Designing a minibinder against a pyridoxamine 5'-phosphate oxidase domain

The target was a pyridoxamine 5'-phosphate oxidase N-terminal domain-containing protein from the Parcubacteria group.

Target sequence: MNPKILAFLEKERVCVLSGIIPKGGSHSSTVHYSHGVNPLRFFFQTWDESMKVEALQKGTDKRASVVVGFSEQDNLTLQMRGALRVVSSPEELEAVYKIHFKKHPFAEKYKNEHTVVIEFTPTWWRYTDFNTTPETIIDME

Its site combined a stretch of beta sheet with neighbouring loops and helices that presented both aromatic and positively charged side chains. The starting design, a 69-residue minibinder, met this surface mainly with its first helix and its second and third strands.

Starting binder sequence: ERREIMTLDDYLAAWDAIEAEAEARLDDPELGEDDPIEVLMPMDSTSFVDENGRLMVEVLFGEIKLTKN

In silico complex, binder last:
Amino acid sequence: MNPKILAFLEKERVCVLSGIIPKGGSHSSTVHYSHGVNPLRFFFQTWDESMKVEALQKGTDKRASVVVGFSEQDNLTLQMRGALRVVSSPEELEAVYKIHFKKHPFAEKYKNEHTVVIEFTPTWWRYTDFNTTPETIIDME
Amino acid sequence: ERREIMTLDDYLAAWDAIEAEAEARLDDPELGEDDPIEVLMPMDSTSFVDENGRLMVEVLFGEIKLTKN
Repeated sequence: MNPKILAFLEKERVCVLSGIIPKGGSHSSTVHYSHGVNPLRFFFQTWDESMKVEALQKGTDKRASVVVGFSEQDNLTLQMRGALRVVSSPEELEAVYKIHFKKHPFAEKYKNEHTVVIEFTPTWWRYTDFNTTPETIIDME
Repeated sequence: ERREIMTLDDYLAAWDAIEAEAEARLDDPELGEDDPIEVLMPMDSTSFVDENGRLMVEVLFGEIKLTKN
């Protein structure tokens, strides 16, 4: 993955996650994220009563989008489409928490029996750098 | 339950402030390892764009018990 995009992902703390709700339509929330590479994946520590978790567990449509970078100061954005799943295996959870707590150390303090980890796997993404004219676009391979 | 609508910048600042306050309270040497503190934290959020084009966040706050452990 392009080193500029990886540095961008390490720098940013939050994204907008949008998913499908059972009644139809989409729901967007601003969430803290961490990420893994090879393959690229995104992780969210959430609560079991949140709308995003209820929709994912009650619905059959796992499609989602994630956007990182919406600051007019940096003029960089990563747009992604993909799917969500709940991470439930203890081995996977241990690995994800090591990544997530390194980026968000305080998240370990509020982890409890109501905590759910969601994984987002992009199947399409586009990185846009608006600081050049014309803008620089890097697409998923 | 408490709901509050704020800008994205205010949402990030609220998280930072909550974490800093909680960390300070948990560092109290008179607090036992298993003694809880109660913290109001964002439990859920809805992101939307208002009529002025600003990214806004509606936050649901809830109490969470934290310990030194």

All structures and outcomes here came from a structural model, so they are plausible predictions that no experiment has checked. Each trial made replacements in the binder and was compared with the working design, the best one up to that point.

1. The paired replacement E19D/E23Q, in the binder's first helix, was expected to enhance affinity. E19 had rested against target F106. The shorter D19 kept that contact, packed against target Y110 and hydrogen-bonded to it. Neutral Q23 settled onto target F106, which E23 had only grazed. Binder I64 also reached target Y110, while binder A22 left target F106. A closer fit to these aromatic rings probably helped, though neither replacement could be credited alone. Both entered the working design.

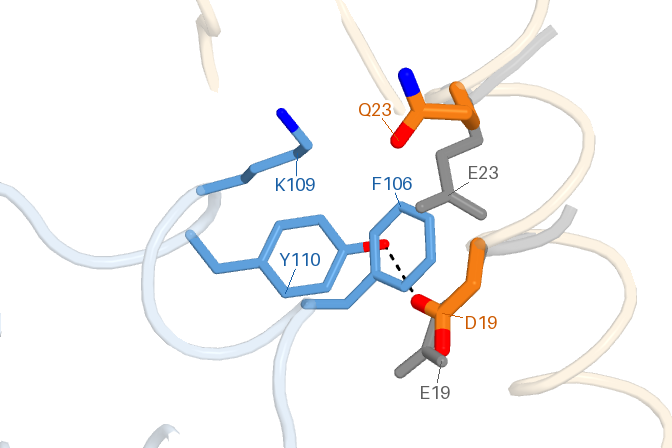
E19D/E23Q beside target F106, K109 and Y110, with old side chains in gray, new ones in orange and target residues in blue. In every panel, a dashed line is a polar contact in that particular model; the description keeps to bonds found in a majority of the models.

2. T46Q, in the second strand, was expected to reduce affinity sharply. Threonine and glutamine both packed against target H27, so the contacts did not explain the drop. Threonine branches at its beta carbon, which favors a strand conformation, and a long, flexible glutamine may have supported this segment less well. T46 stayed.

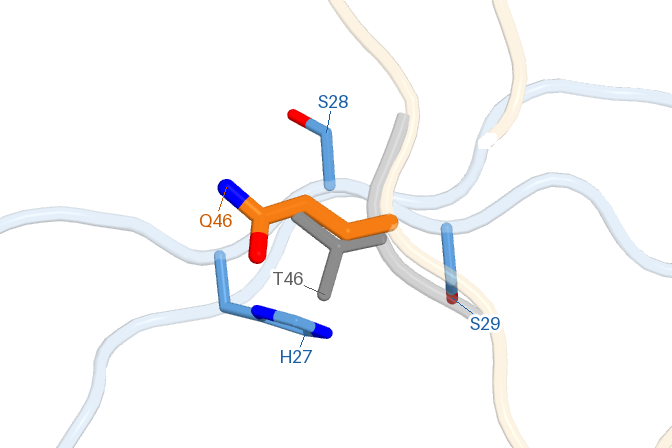
T46Q near target H27, S28 and S29.

3. With L8V in the first helix, affinity was predicted to rise. Valine kept leucine's contact with target F70, and binder L12, a turn along the helix, gained packing against target R13. A smaller nonpolar side chain may have let this end of the helix sit more snugly. V8 was carried forward.

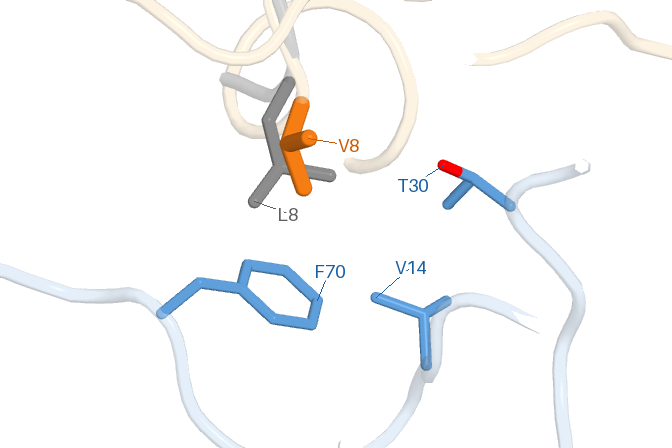
L8V with target V14, T30 and F70.

4. A large loss of affinity was expected from S45R, in the second strand. Serine had hydrogen-bonded through its backbone to target H27, and also to the backbone of target T30. Arginine instead made a backbone hydrogen bond to target S29, lay against S29 and T30, and brought its positive charge close to target K52. Binder D44 lost its salt bridge to that lysine, and binder Y11 lost its hydrogen bond to the target's T30 backbone. Bulk and charge repulsion were the likely problems, and arginine was dropped.

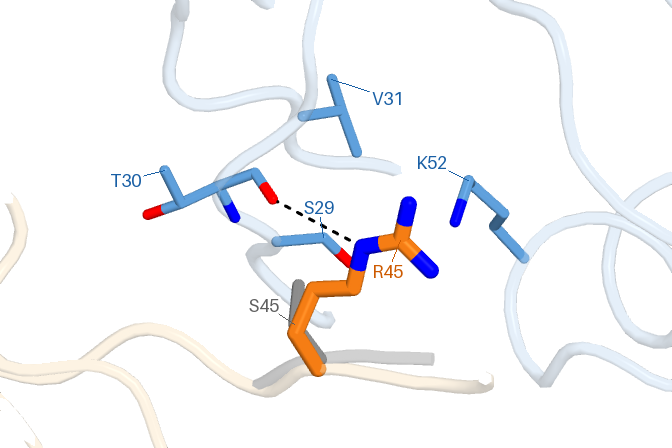
S45R among target S29, T30, V31 and K52.

5. V8Q was expected to reduce affinity greatly. Glutamine gave up valine's contact with target F70 to pack against target T30 and hydrogen-bond to it. Meanwhile T30 lost its backbone hydrogen bond with binder Y11 and its packing with binder V57. The new polar contact apparently did not repay the loss of nonpolar packing, so V8 remained.

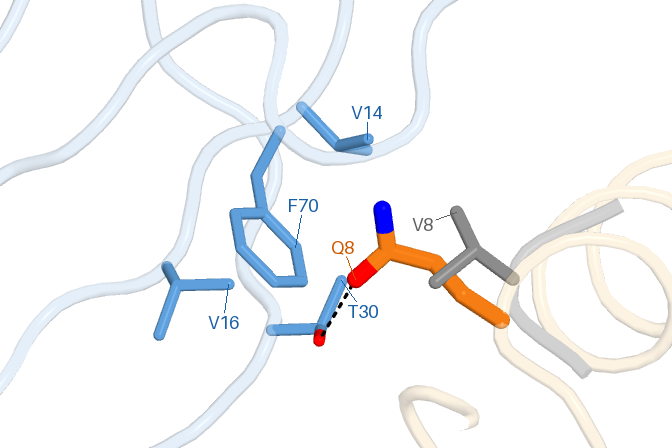
V8Q with target V14, V16, T30 and F70.

6. The second-strand replacement M43I lowered predicted affinity. Methionine had lain against the ring of target W47, whereas isoleucine only brushed target W47 and S50. Both side chains are hydrophobic, but isoleucine branches close to the backbone and probably could not extend over the ring as well. The working design kept M43.

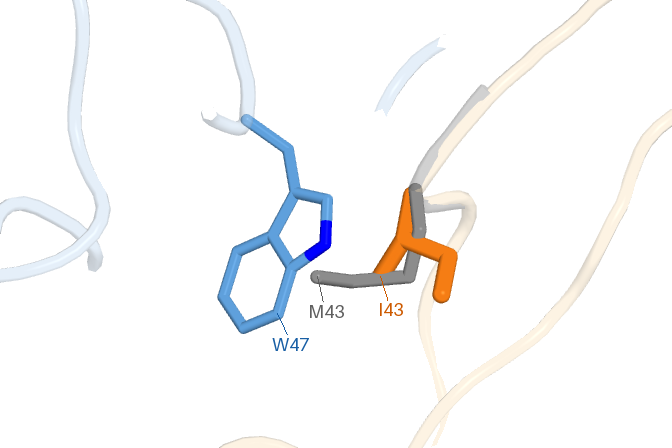
M43I next to target W47.

7. Y11Q, in the first helix, was expected to reduce affinity by a wide margin. Tyrosine had packed against target T30 and hydrogen-bonded to its backbone. Glutamine offered T30 a hydrogen bond but no packing. Binder V8 and W15 picked up contacts with T30, and W15 also met target V14 while leaving target Y110. Binder L12 and S47 lost their packing with target R13 and S29, respectively. The pattern suggested that the helix shifted to fill the space left by the ring. Y11 was retained.

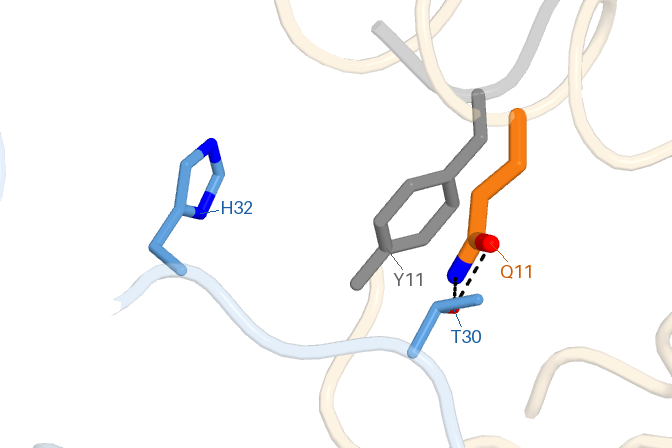
Y11Q beside target T30 and H32.

8. For Y11S/L60W, the expected outcome was a steep fall in affinity. The complex could no longer be placed reliably, so there were no new contacts to interpret. Serine removed the ring that had covered target T30, while tryptophan added bulk to the third strand, where L60 had lightly touched target W47. Either could have contributed, and neither was kept.

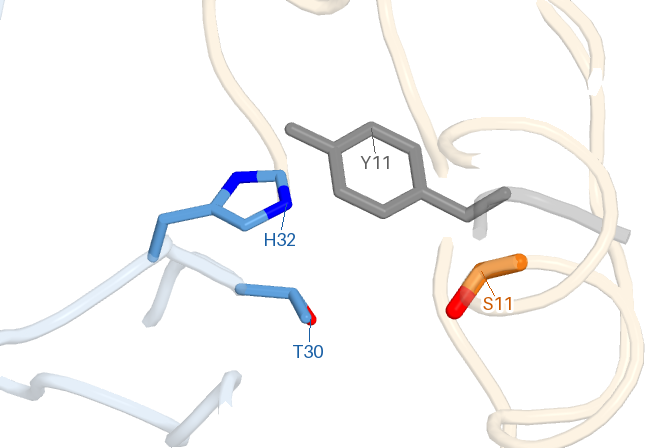
Y11S near target T30 and H32.

9. L12Y/Q23E, both in the first helix, was expected to weaken binding greatly. Y12 packed against target R13 and V14 as leucine had, and E23 still lay on target F106, so the contacts gave no clear cause. Tyrosine may have been too bulky, or the restored negative charge may have repelled binder D19 one turn away. The pair was discarded.

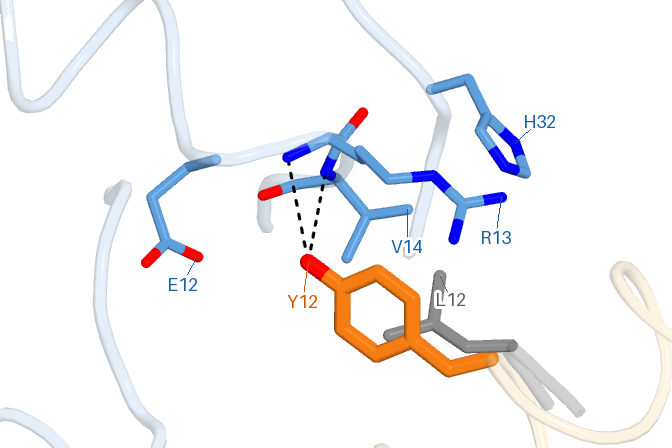
L12Y with target E12, R13, V14 and H32.

10. Predicted affinity dropped heavily with S47M, in the second strand. Serine had shared a backbone-to-backbone hydrogen bond with target S28, packed against target S28 and S29, and hydrogen-bonded to both the backbone and side chain of target T30. Methionine kept the S28 bond and spread across target V16, S28, S29 and T30, but the hydrogen bonds to T30 vanished. Binder L12, L55 and V57 also lost their respective contacts with target R13, F70 and T30. This spot seemed to need a small hydroxyl-bearing residue, and S47 stayed.

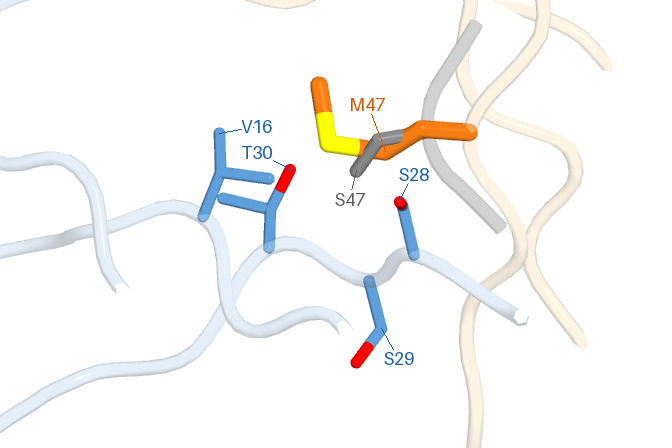
S47M against target V16, S28, S29 and T30.

11. L60F, in the third strand, was expected to reduce affinity. Leucine had been only just in touch with target W47, and phenylalanine found no consistent partner on the target. The larger ring apparently added hydrophobic surface without burying it at the interface. It was not adopted.

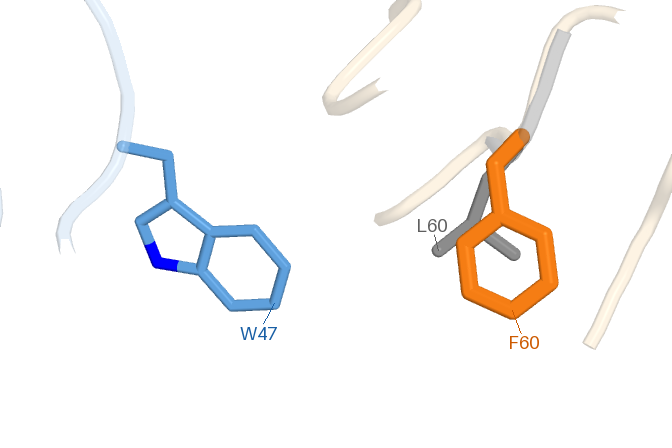
L60F near target W47.

12. The first-helix pair Y11W/L26H was expected to reduce affinity severely. Y11 had been packed against and hydrogen-bonded to target T30, and L26 had rested on target K109. After the replacements, no dependable binding arrangement emerged. Tryptophan may have been too large for tyrosine's place, but the effect of the more polar histidine could not be separated. Both were set aside.

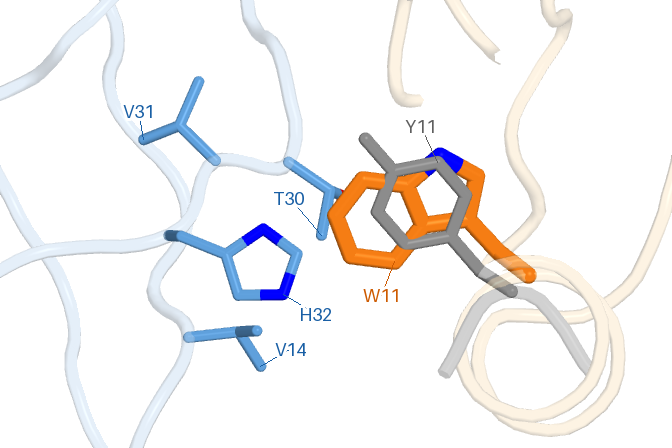
Y11W with target V14, T30, V31 and H32.

13. L60Y left expected affinity about the same. In place of leucine's glancing contact with target W47, tyrosine packed against target M51. Binder D44 also gained packing with M51, while binder L26 lost target K109. Unlike phenylalanine, this ring found a partner, but the gains and losses seemed to cancel. The working design kept L60.

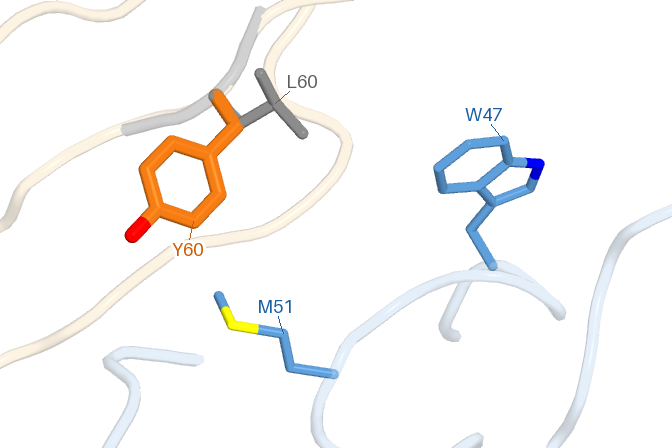
L60Y beside target W47 and M51.

14. Little change in affinity was expected from M43L. Leucine packed against target W47 as methionine had, although binder Y11 lost its hydrogen bond to the target's T30 backbone. Leucine branches farther from the backbone than isoleucine, which may be why it still reached the ring. With no clear gain, M43 remained.

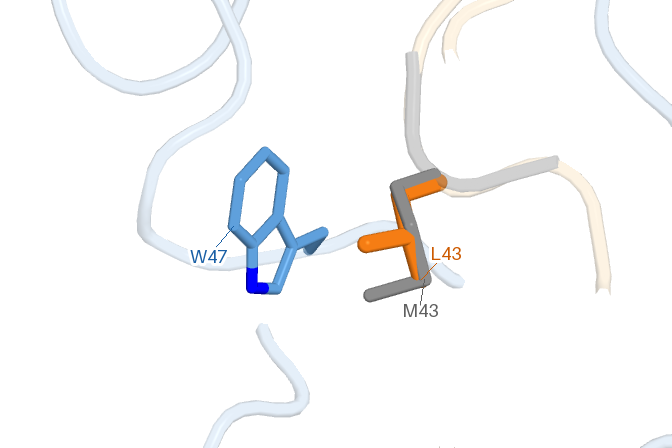
M43L next to target W47.

15. V8T/L55E, spanning the first helix and third strand, was expected to reduce affinity. Both positions still touched target F70, and E55 added a hydrogen bond to the backbone of target S71. Across the interface, binder D19 gained a salt bridge with target K109, and binder W15 and L66 gained packing with target F106 and K109, respectively. Binder Q23 left target F106, and binder I64 left target Y110. Surrounding F70 with more polar groups plausibly cost more than the new contacts returned, though the blame could not be divided. Neither was carried forward.

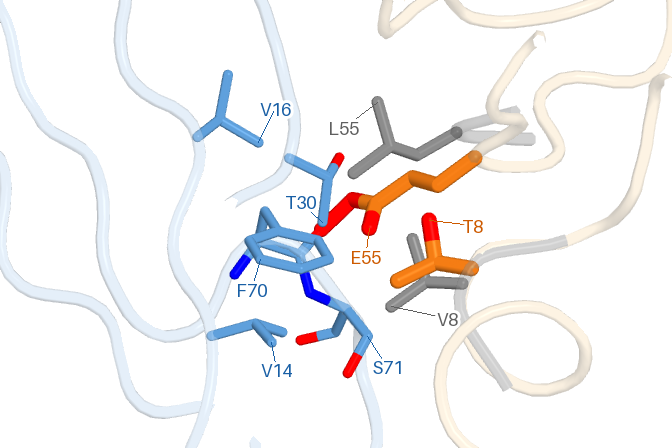
V8T/L55E with target V14, V16, T30, F70 and S71.

16. A major reduction in affinity was predicted for Y11A/I64V. Alanine had no lasting contact with the target, and V64, in the third strand, traded isoleucine's packing on target Y110 for a faint touch of target N112. As with Y11Q, binder W15 moved from target Y110 to T30, and binder L12 lost target R13. The resemblance suggested that losing tyrosine mattered, although valine may have added to the cost. Both were dropped.

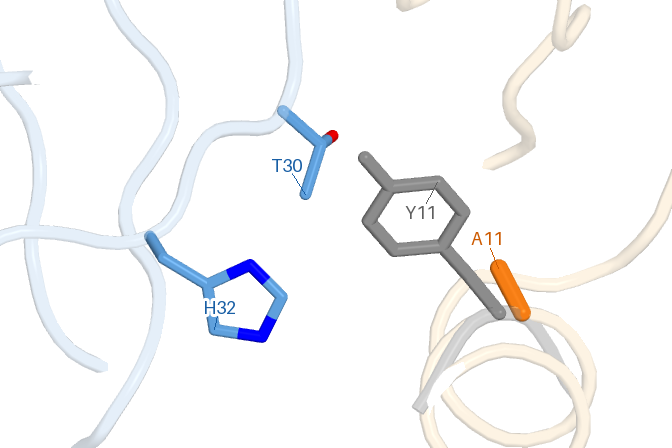
Y11A near target T30 and H32.

17. S45T was expected to enhance affinity. Threonine preserved serine's backbone hydrogen bond with target H27 and its hydrogen bond to the backbone of target T30. The contacts showed no gain to explain the result, and binder Y11 even lost its hydrogen bond to T30. Threonine's preference for strands may have steadied this segment while keeping a small, uncharged hydroxyl side chain in place. T45 joined the working design.

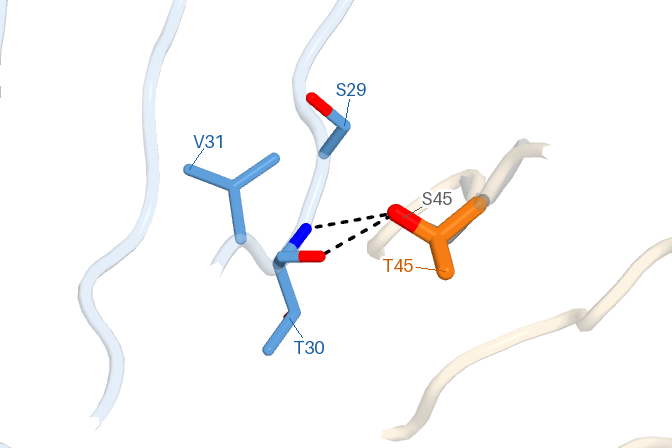
S45T with target S29, T30 and V31.

18. Y11R was expected to reduce affinity drastically. Tyrosine had still packed against target T30, whereas arginine only skimmed target T30 and H32. Binder D19 gained a salt bridge to target K109, and binder W15 and L66 gained packing with target F106 and K109, but binder L12 and Q23 lost target R13 and F106, respectively. Since tyrosine's hydrogen bond was already absent, the result pointed to the fit of its ring as the important feature. Y11 stayed.

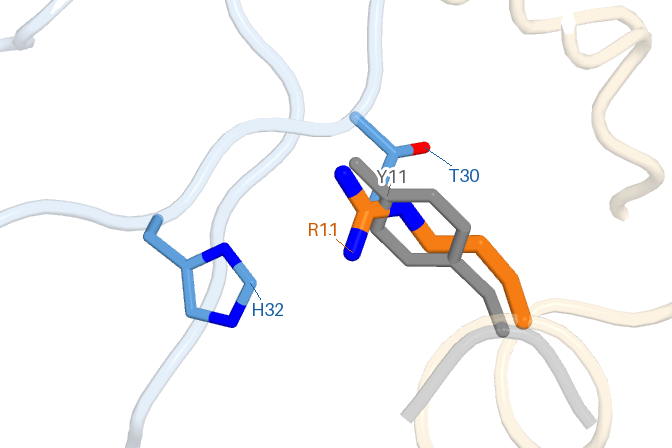
Y11R beside target T30 and H32.

19. With L66M, in the third strand, expected affinity was essentially unchanged. Leucine had packed against target Y110, and methionine extended this to target F106 and K109. Binder A22 regained target F106, and the backbones of binder T67 and K68 hydrogen-bonded to target K109. The extra contacts brought no clear benefit, perhaps because ordering a flexible side chain offset them. L66 was kept.

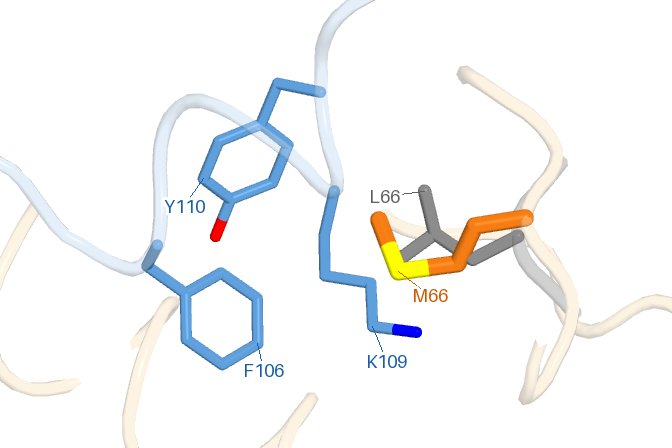
L66M against target F106, K109 and Y110.

The best design overall came from trial 17 and carried L8V/E19D/E23Q/S45T. It was expected to have far higher affinity than the starting design, and its interface was predicted with confidence.

Final binder sequence: ERREIMTVDDYLAAWDAIDAEAQARLDDPELGEDDPIEVLMPMDTTSFVDENGRLMVEVLFGEIKLTKN

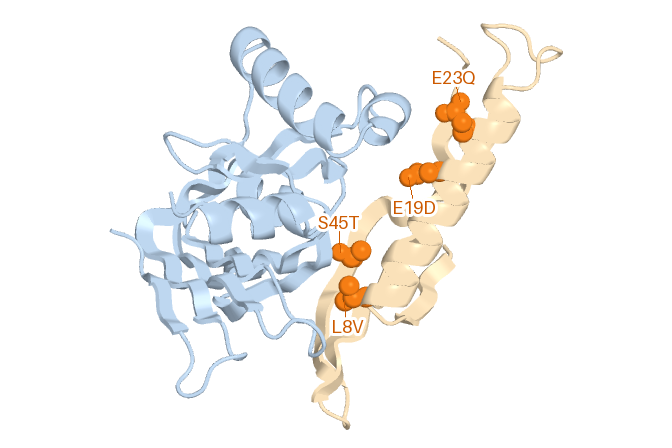
The whole final complex, with the target in pale blue, the binder in pale orange and the side chains that differ from the start as orange spheres.

Along the target's H27 to T30 strand, the predictions favored compact, hydroxyl-bearing binder residues: threonine at 45 and 46 and serine at 47. On the binder's helix they favored tyrosine at 11 against target T30, small nonpolar valine at 8 against target F70, and the D19/Q23 pair against target F106 and Y110. Target W47 was best served by methionine or leucine at binder position 43. Binder L12, W15, L55 and I64 supplied further packing, and binder D16 and D44 paired with target R13 and K52, though none of these was tested alone. Binder positions 60 and 66 tolerated tyrosine and methionine, respectively, without benefit.

The predictions argued against long side chains at binder positions 45 to 47, positive charge near target K52, polar replacements facing target F70, isoleucine at 43, phenylalanine at 60 and giving up binder Y11. Overall, they favored small adjustments that preserved the strand's hydrogen bonds and the fit against the target's aromatic rings.